The binder covered a stretch of β-strands and loops on a VCBS repeat-containing protein from Jejuia pallidilutea. This surface offered exposed strand backbone for pairing, patches of hydrophobic side chains and several lysines. The starting design was a 63-residue minibinder, and each step applied one or more mutations to the current lead, the best design up to that point. The structures and all effects on binding described here were computed, so they are plausible estimates rather than measurements.

Target sequence: MPITVFINEKGKKLVNKTHEVFNEPLLGLWTKIASGDFDNDGDIDFIVGNFGQNSQIKASKAEPISLIYADFDNNGSIDPILTQYIDGVPYPFASKDEMTNQIFSLRKKFTNYETYSEAKLEDIFDSEELKRAKKLEANTLQSYYLENKSGKLVPSPLPLEAQFAPIECIVVDDFNSDNNLDIILAGNQSSIRIRIGVIDANYGQLFLGDGKGYFQYVNQKNVA

Starting binder: MSFKEDGNVIIIFYPDPEDPDYARLFIASTDGEPPVEVRFSIENFEEELKEFFSDDEDFEVED

Structure prediction before any mutation:
């Protein structure tokens, strides 16, 4: 899903300017946004939260993460399915137990873990089901600082410590009284918990801004 | 709602995980107003977006 930018022109219309604001499409599983003047240049910049990266989940332009939506079991509810590429072939991320708990009809199709572990997306859902499904792609799972630079939004990844969990809460303030904006990041995976499990991410992570658009993680074990 | 009529806005939207017929939107502005989170019907998305930003029936959304 792209970050979308509209310009409110004189209170008469909203005009989609996304392609003029971003040099390249930034496609993520975005979860939160915050604003502030993080580089003290007088323009408002942004922090955007994403799904996050772990050791087994990657997204790239060539092999994107995909989120597929349909009512796969015809129960009137939309079933979101997270997929990833392994060697050019798309597979669901969820385990057999997670998938069959979400989509009960699949229990008849997959009676053991070995059969499921070899099943690519096409083995689980037929071509008509996949064609009816809505699809959103992500080429990045990172959270970013978006610098507002002469009418462009220039993305820079947040520090690595911000990237291991989904970001659902962003608090902006000058926490150390140095006149530079800082951020506290916290996460909740509720929107994606069915596919990869739930991590209780009520931790606050403090990142100190240097007033130039760079952030440094503060190890909270040393905050006494 | 007090959004500036000339403000630049960033809108990120995706299906609500608890109700996929709705989109969650994060609306942020370059004019220093606090970001807001709102929830629009996907079926009526353009109409709800127009109503959020203006009471004027002539207000348009150009995608």
């Amino acid at each position: 899903m792209p970050i979308t930018v509209f310009i409110n022109e004189k209170g008469k219309k909203l005009v989609n300017k996304t392609h003029e604001v971003f040099n390249e499409p930034l496609l993520g599983l975005w979860t939160k946004i915050a604003s502030g003047d993080f580089d003290n240049d007088g323009d408002i910049d942004f922090i955007v939260g994403n799904f996050g990266q772990n050791s087994q989940i990657k997204a790239s332009k060539a092999e994107p993460i995909s989120l597929i939506y349909a009512d796969f079991d015809n129960n009137g509810s939309i079933d979101p399915i997270l997929t990833q590429y392994i060697d050019g072939v798309p597979y669901p991320f969820a385990s057999k137990d997670e998938m069959t708990n979400q989509i009960f009809s699949l229990r008849k199709k997959f009676t053991n873990y070995e059969t499921y572990s070899e099943a690519k997306l096409e083995d689980i859902f037929d071509s008509e089901e996949l064609k009816r499904a809505k699809k959103l792609e992500a080429n990045t799972l990172q959270s970013y600082y978006l610098e507002n630079k002469s009418g462009k939004l220039v993305p820079s990844p947040l520090p690595l410590e911000a990237q291991f969990a989904p970001i659902e809460c962003i608090v902006v303030d000058d926490f150390n009284s140095d006149n530079n904006l800082d951020i506290i990041l916290a996460g909740n995976q509720s929107s994606i918990r069915i596919r990869i499990g739930v991590i209780d991410a009520n931790y606050g992570q403090l990142f100190l801004g240097d007033g130039k658009g760079y952030f440094q993680y503060v190890n909270q074990k040393n905050v006494a | 709602m007090s959004f500036k009529e000339d403000g630049n806005v960033i809108i990120i939207f995706y299906p609500d995980p608890e109700d996929p017929d709705y989109a969650r939107l994060f609306i942020a502005s370059t004019d220093g107003e606090p970001p807001v989170e709102v929830r629009f019907s996907i079926e009526n998305f353009e109409e709800e977006l127009k109503e959020f930003f203006s009471d004027d029936e002539d207000f348009e959304v150009e995608d």

At the outset, the binder's first strand paired with the target backbone at Thr4 and Phe6, and its last strand paired at Lys12, Leu14 and Asn16. Its second strand lay against the target's Ile33 and Phe46.

## Step 1: Position 26

Changing phenylalanine 26 to tyrosine, in the binder's second strand, put the design ahead in the prediction. The phenylalanine had rested on the target's Thr31, Lys32 and Ile33. The tyrosine lay against Ile33, Ala34, Ser35 and Phe46, and hydrogen-bonded to both the backbone and the side chain of Ser35.

Tyrosine probably suited this spot because it offered a ring to the hydrophobic residues and a hydroxyl to the serine beside them. The whole binder also shifted, rearranging its backbone pairing, so the benefit may not have been purely local. This design became the current lead.

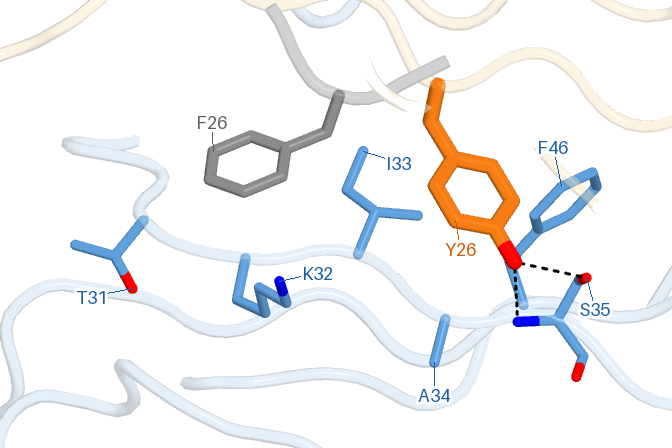
Phenylalanine 26 to tyrosine, with the old side chain in gray, the new one in orange, and the target's Thr31 to Ser35 and Phe46 in blue. Each close-up shows one of several predicted models, with close polar atoms joined by dashes; the text goes by what most predictions agree on, which may be fewer bonds.

## Step 2: Positions 13 and 45

Phenylalanine 13 to leucine, together with phenylalanine 45 to tyrosine, came out far ahead in the prediction. In the first strand, Leu13 preserved the backbone pairing and packing with the target's Thr4 and added contact with Met1. In the helix, Tyr45 stayed on the target's Phe6 and also reached Met1, as did the binder's Ile42.

Closer packing around the target's flexible, hydrophobic methionine was a plausible explanation, though neither mutation could be credited alone. Both were carried forward.

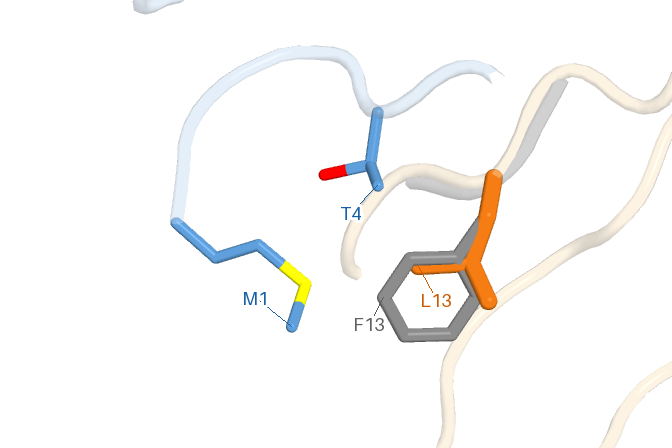
Phenylalanine 13 to leucine, shown with the target's Met1 and Thr4.

## Step 3: Position 37

With glutamate 37 changed to glutamine in the third strand, the design fell behind the current lead in the prediction. The glutamate had formed a salt bridge with the target's Lys32, whereas the neutral glutamine only grazed Lys32 and Ile33. The binder's Leu13 also lost its packing on the target's Thr4, and Ile42 came away from Met1. Removing a negative charge near a lysine may have contributed, but these distant changes clouded the explanation. Glu37 stayed.

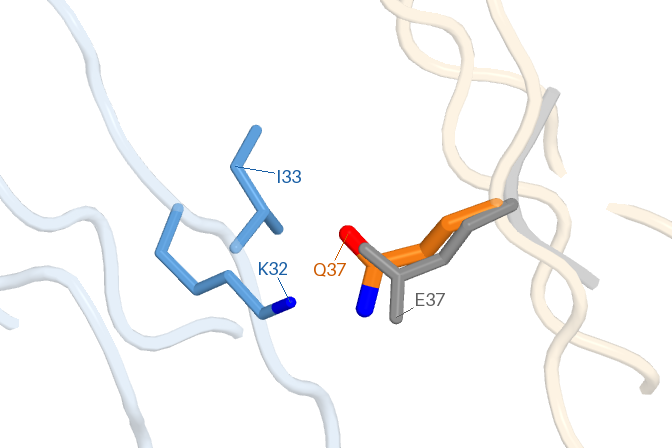
Glutamate 37 to glutamine, beside the target's Lys32 and Ile33.

## Step 4: Position 26

Tyrosine 26 to glutamate came out behind in the prediction. The glutamate made a salt bridge with the target's Lys32 and still touched Ile33, but gave up the packing on Ala34 and Phe46 and the hydrogen bonds to Ser35. The binder shifted, undoing some of the backbone pairing gained in step 1. A new charge pair apparently could not replace a well-seated aromatic ring, and the tyrosine was retained.

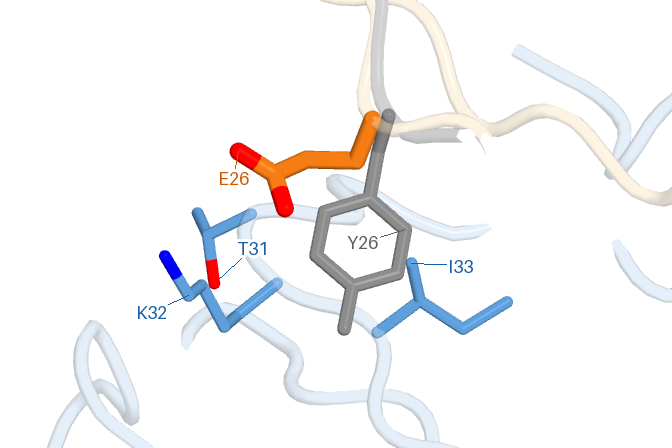
Tyrosine 26 to glutamate near the target's Thr31, Lys32 and Ile33, with the old binder laid onto the new pose.

## Step 5: Positions 13 and 62

The prediction placed leucine 13 to phenylalanine, combined with glutamate 62 to alanine, far behind the current lead. Phe13 touched the target's Thr4 and Phe6 but not Met1, which also lost contact with the binder's Ile42. In the last strand, Ala62 maintained the backbone pairing with the target's Leu14 and Asn16, but lost the salt bridge to Lys13 and the packing on Val15. Either mutation, or both, could have been responsible, and neither was kept.

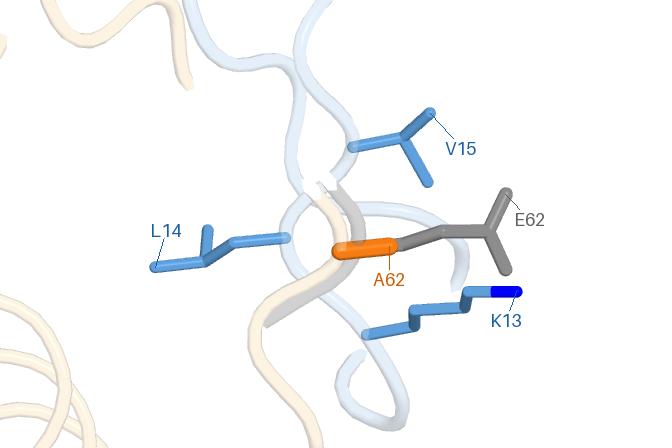
Glutamate 62 to alanine, alongside the target's Lys13, Leu14 and Val15.

## Step 6: Positions 18 and 63

Glutamate 18 to glycine and aspartate 63 to leucine together left the design behind in the prediction. Binder position 18, in a loop, had no lasting target contact in either form. At the binder's C-terminus, Leu63 exchanged the aspartate's hydrogen bond to the target's Asn16 for packing on Phe6. The salt bridge between binder Asp56 and target Lys12 also disappeared. Lost polar contacts or a floppier glycine loop might have explained the result, and the current lead stood.

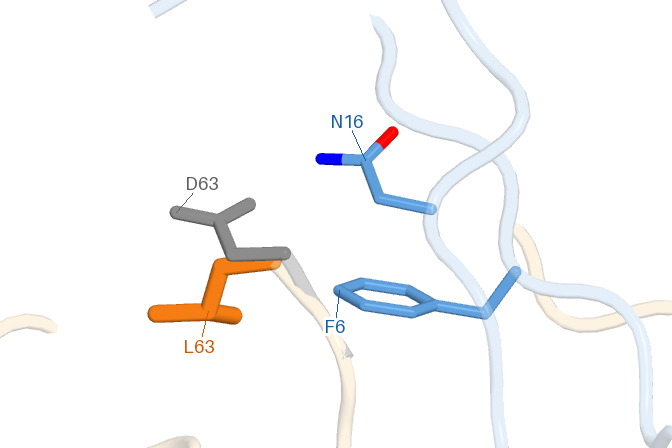
Aspartate 63 to leucine, with the target's Phe6 and Asn16.

## Step 7: Position 26

Mutating tyrosine 26 to arginine sent the design far behind in the prediction. The arginine hydrogen-bonded to the backbone of the target's Thr31 and lay on Lys32 and Ile33, bringing its positive charge close to the lysine's. Like glutamate, it abandoned Ser35 and Phe46, and repulsion may explain why it fared worse still. With both charges trailing tyrosine, this site appeared to prefer a neutral aromatic side chain. Tyr26 remained.

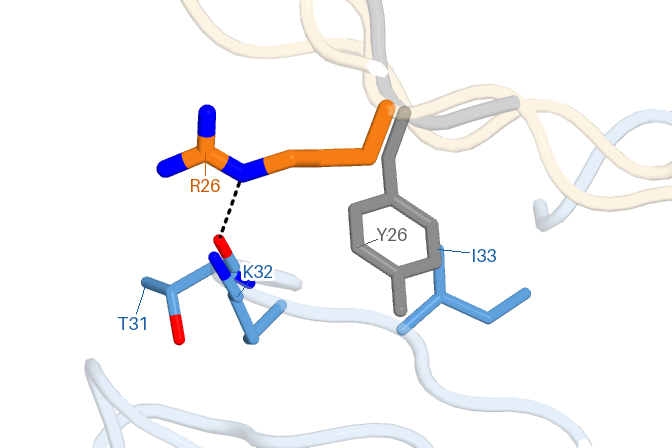
Tyrosine 26 to arginine near the target's Thr31, Lys32 and Ile33, with the old binder laid onto the new pose.

## Step 8: Position 9

Valine 9 to leucine, in the first strand, finished about level with the current lead in the prediction. Both residues packed on the target's Asn8 and paired with its backbone. Leucine added a hydrogen bond from its own backbone to that asparagine, while the binder's Val61 slipped off the target's Leu14. Since the hydrogen bonding here came from the main chain, a modest change in side-chain size probably mattered little. The valine was kept.

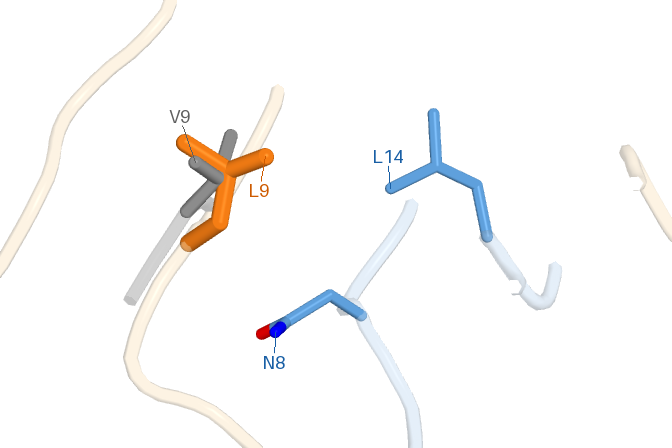
Valine 9 to leucine, shown with the target's Asn8 and Leu14.

## Step 9: Position 13

Leucine 13 to valine moved the design ahead in the prediction. Valine retained the backbone pairing with the target's Thr4 and the packing on Met1 and Thr4, and it also touched Phe6. The binder's Glu46 settled against Phe6 as well. Valine's compact, β-branched side chain favors strands and may have let the surfaces fit more closely.

The salt bridge from binder Glu37 to target Lys32 was absent here, which cautioned against attributing step 3 to that bridge alone. The Val13 design became the current lead.

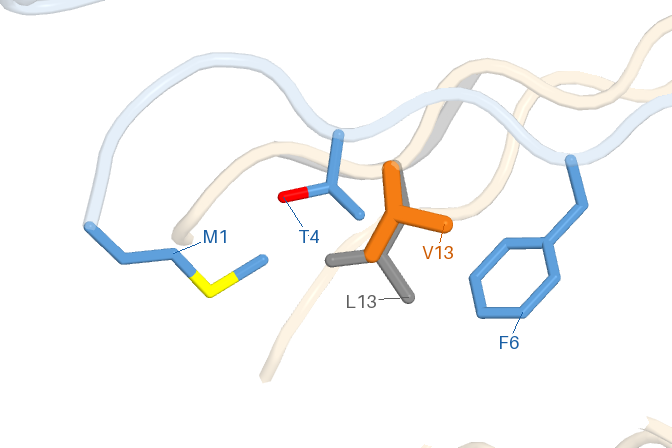
Leucine 13 to valine, against the target's Met1, Thr4 and Phe6.

## Step 10: Position 15

Replacing proline 15 with glutamine, at the end of the first strand, made no clear difference in the prediction. Proline had touched the target's Met1 and Leu136, and glutamine held only Leu136. The binder's Tyr45 also left Met1, while Pro17 gained contact with the target's Leu29 and the Glu37 salt bridge returned. These gains and losses may have offset one another. The proline stayed.

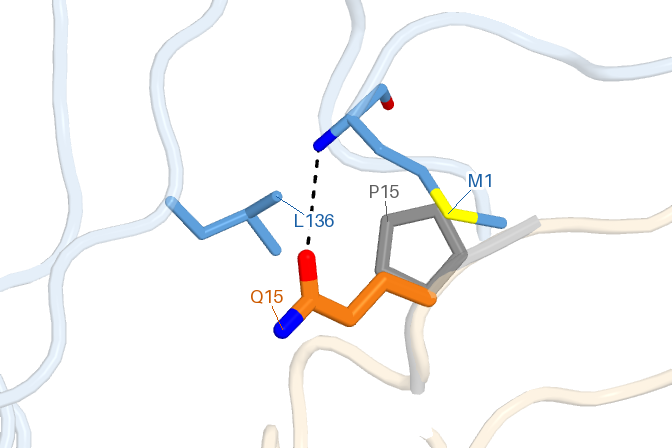
Proline 15 to glutamine, with the target's Met1 and Leu136.

## Step 11: Position 62

For glutamate 62 to valine, the prediction was essentially a tie. Valine could not form the salt bridge to the target's Lys13, but it preserved the packing on Lys13 and Val15 and the backbone pairing with Leu14 and Asn16. The charge therefore seemed dispensable. This suggested that the deficit in step 5 arose from Phe13, from alanine's poorer packing, or from both. The current lead kept Glu62.

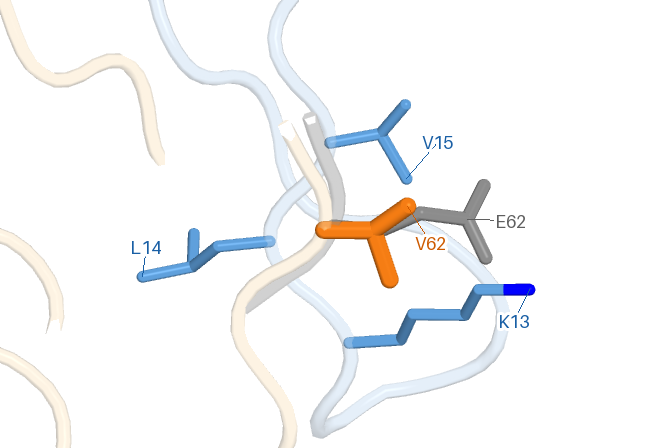
Glutamate 62 to valine, alongside the target's Lys13, Leu14 and Val15.

## Step 12: Position 45

The design carrying tyrosine 45 to leucine came out behind in the prediction. Tyrosine had reached from the helix to the target's Met1 and Phe6, whereas leucine made no persistent target contact. The binder's N-terminal loop also lost contacts with the target's Asn8 and Lys10. Both phenylalanine and tyrosine had reached Phe6 from here, so an aromatic ring probably spanned a gap that leucine could not. Tyr45 was retained.

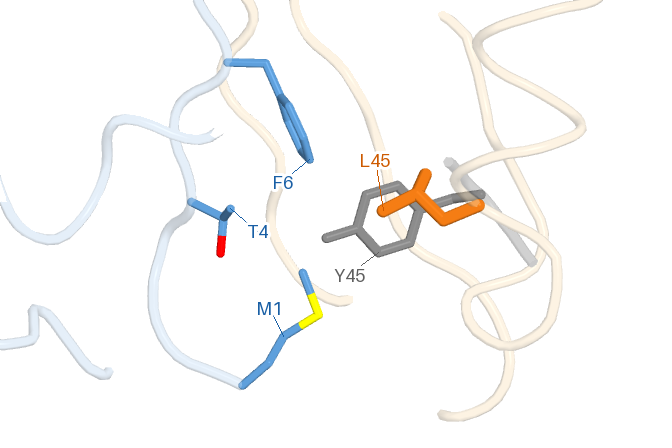
Tyrosine 45 to leucine, near the target's Met1, Thr4 and Phe6.

## Step 13: Positions 5 and 11

Pairing glutamate 5 to asparagine with isoleucine 11 to leucine dropped the design far behind in the prediction. In the N-terminal loop, Asn5 lost the backbone hydrogen bond to the target's Asn8 and only brushed Asn8 and Gly11. The neighboring binder residues Phe3, Asp6 and Gly7 lost contacts too. In the first strand, Leu11 kept the pairing with the target's Phe6 and the packing on Leu14, and added packing on Phe6.

The visible losses lay in the loop, but leucine's weaker preference for strands could also have played a part. Neither mutation was carried forward.

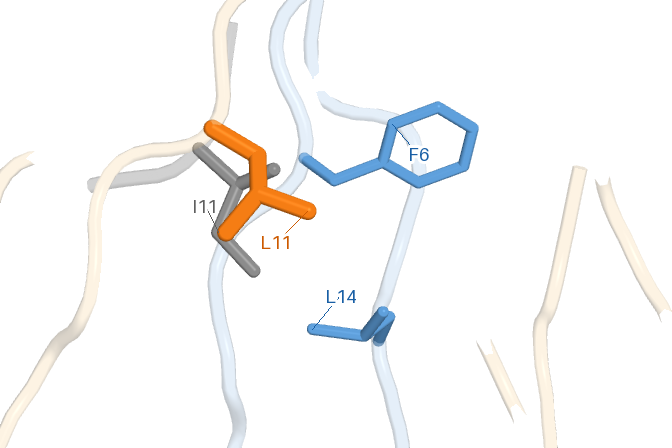
Isoleucine 11 to leucine, with the target's Phe6 and Leu14.

## Step 14: Position 16

Aspartate 16 to phenylalanine, in the loop after the first strand, ended far behind in the prediction. The aspartate had only skimmed the target's Tyr69, and the phenylalanine found no steady partner, so local contacts did not explain the size of the drop. Farther away, the binder's Phe3, Gly7 and Asn8 lost contacts with the target's Asn8. Aspartate often stabilizes turns, and it may have helped shape this loop between prolines. Asp16 stayed.

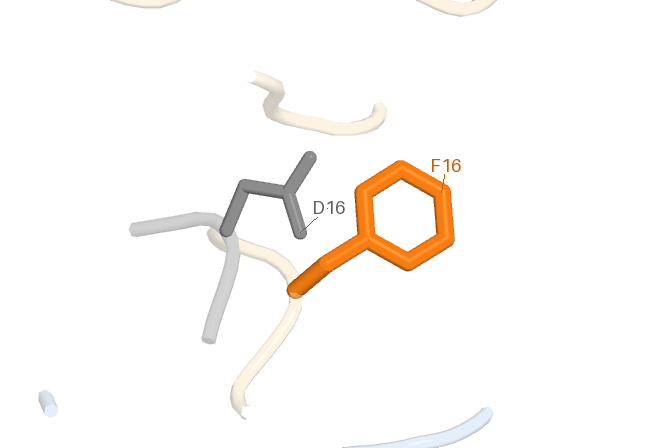
Aspartate 16 to phenylalanine, with no target residue close enough to be drawn.

## Step 15: Position 28

Alanine 28 to valine, in the second strand, neither gained nor lost appreciable ground in the prediction. Both side chains rested on the target's Ile44 and Phe46. The patch seemed to have room for the extra bulk without rewarding it, and Ala28 was kept.

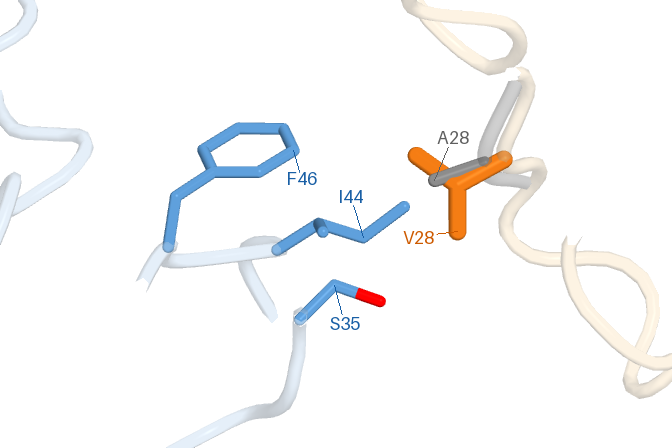
Alanine 28 to valine, beside the target's Ser35, Ile44 and Phe46.

## What the predictions favored

The best design overall was the one from step 9, which differed from the start by Val13, Tyr26 and Tyr45. It came out far ahead of the starting binder in the prediction, with a confidently modelled interface.

Final binder: MSFKEDGNVIIIVYPDPEDPDYARLYIASTDGEPPVEVRFSIENYEEELKEFFSDDEDFEVED

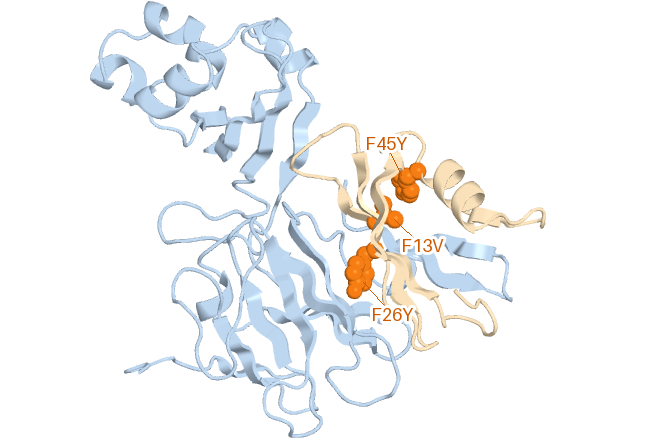
The final complex, with the target in pale blue, the binder in pale orange, and the side chains that differ from the start as orange spheres.

The predictions favored a binder built on strand pairing, with positions 9, 11 and 13 running along the target's Asn8, Phe6 and Thr4, and positions 60 and 62 along its Lys12 to Asn16. Around that framework, the target's Met1 and Phe6 were best served by a compact, branched hydrophobic residue at binder position 13 and an aromatic one at 45. The target's Ile33, Ser35 and Phe46 favored tyrosine at 26, which supplied both packing and hydrogen bonds.

There was room for leucine at binder position 9, glutamine at 15, and valine at 28 or 62. The predictions argued against either charge at 26, leucine at 45, glutamine at 37 and a bulky aromatic in place of Asp16. They also suggested preserving the N-terminal loop's hold on the target's Asn8, which loosened in several designs that fell behind.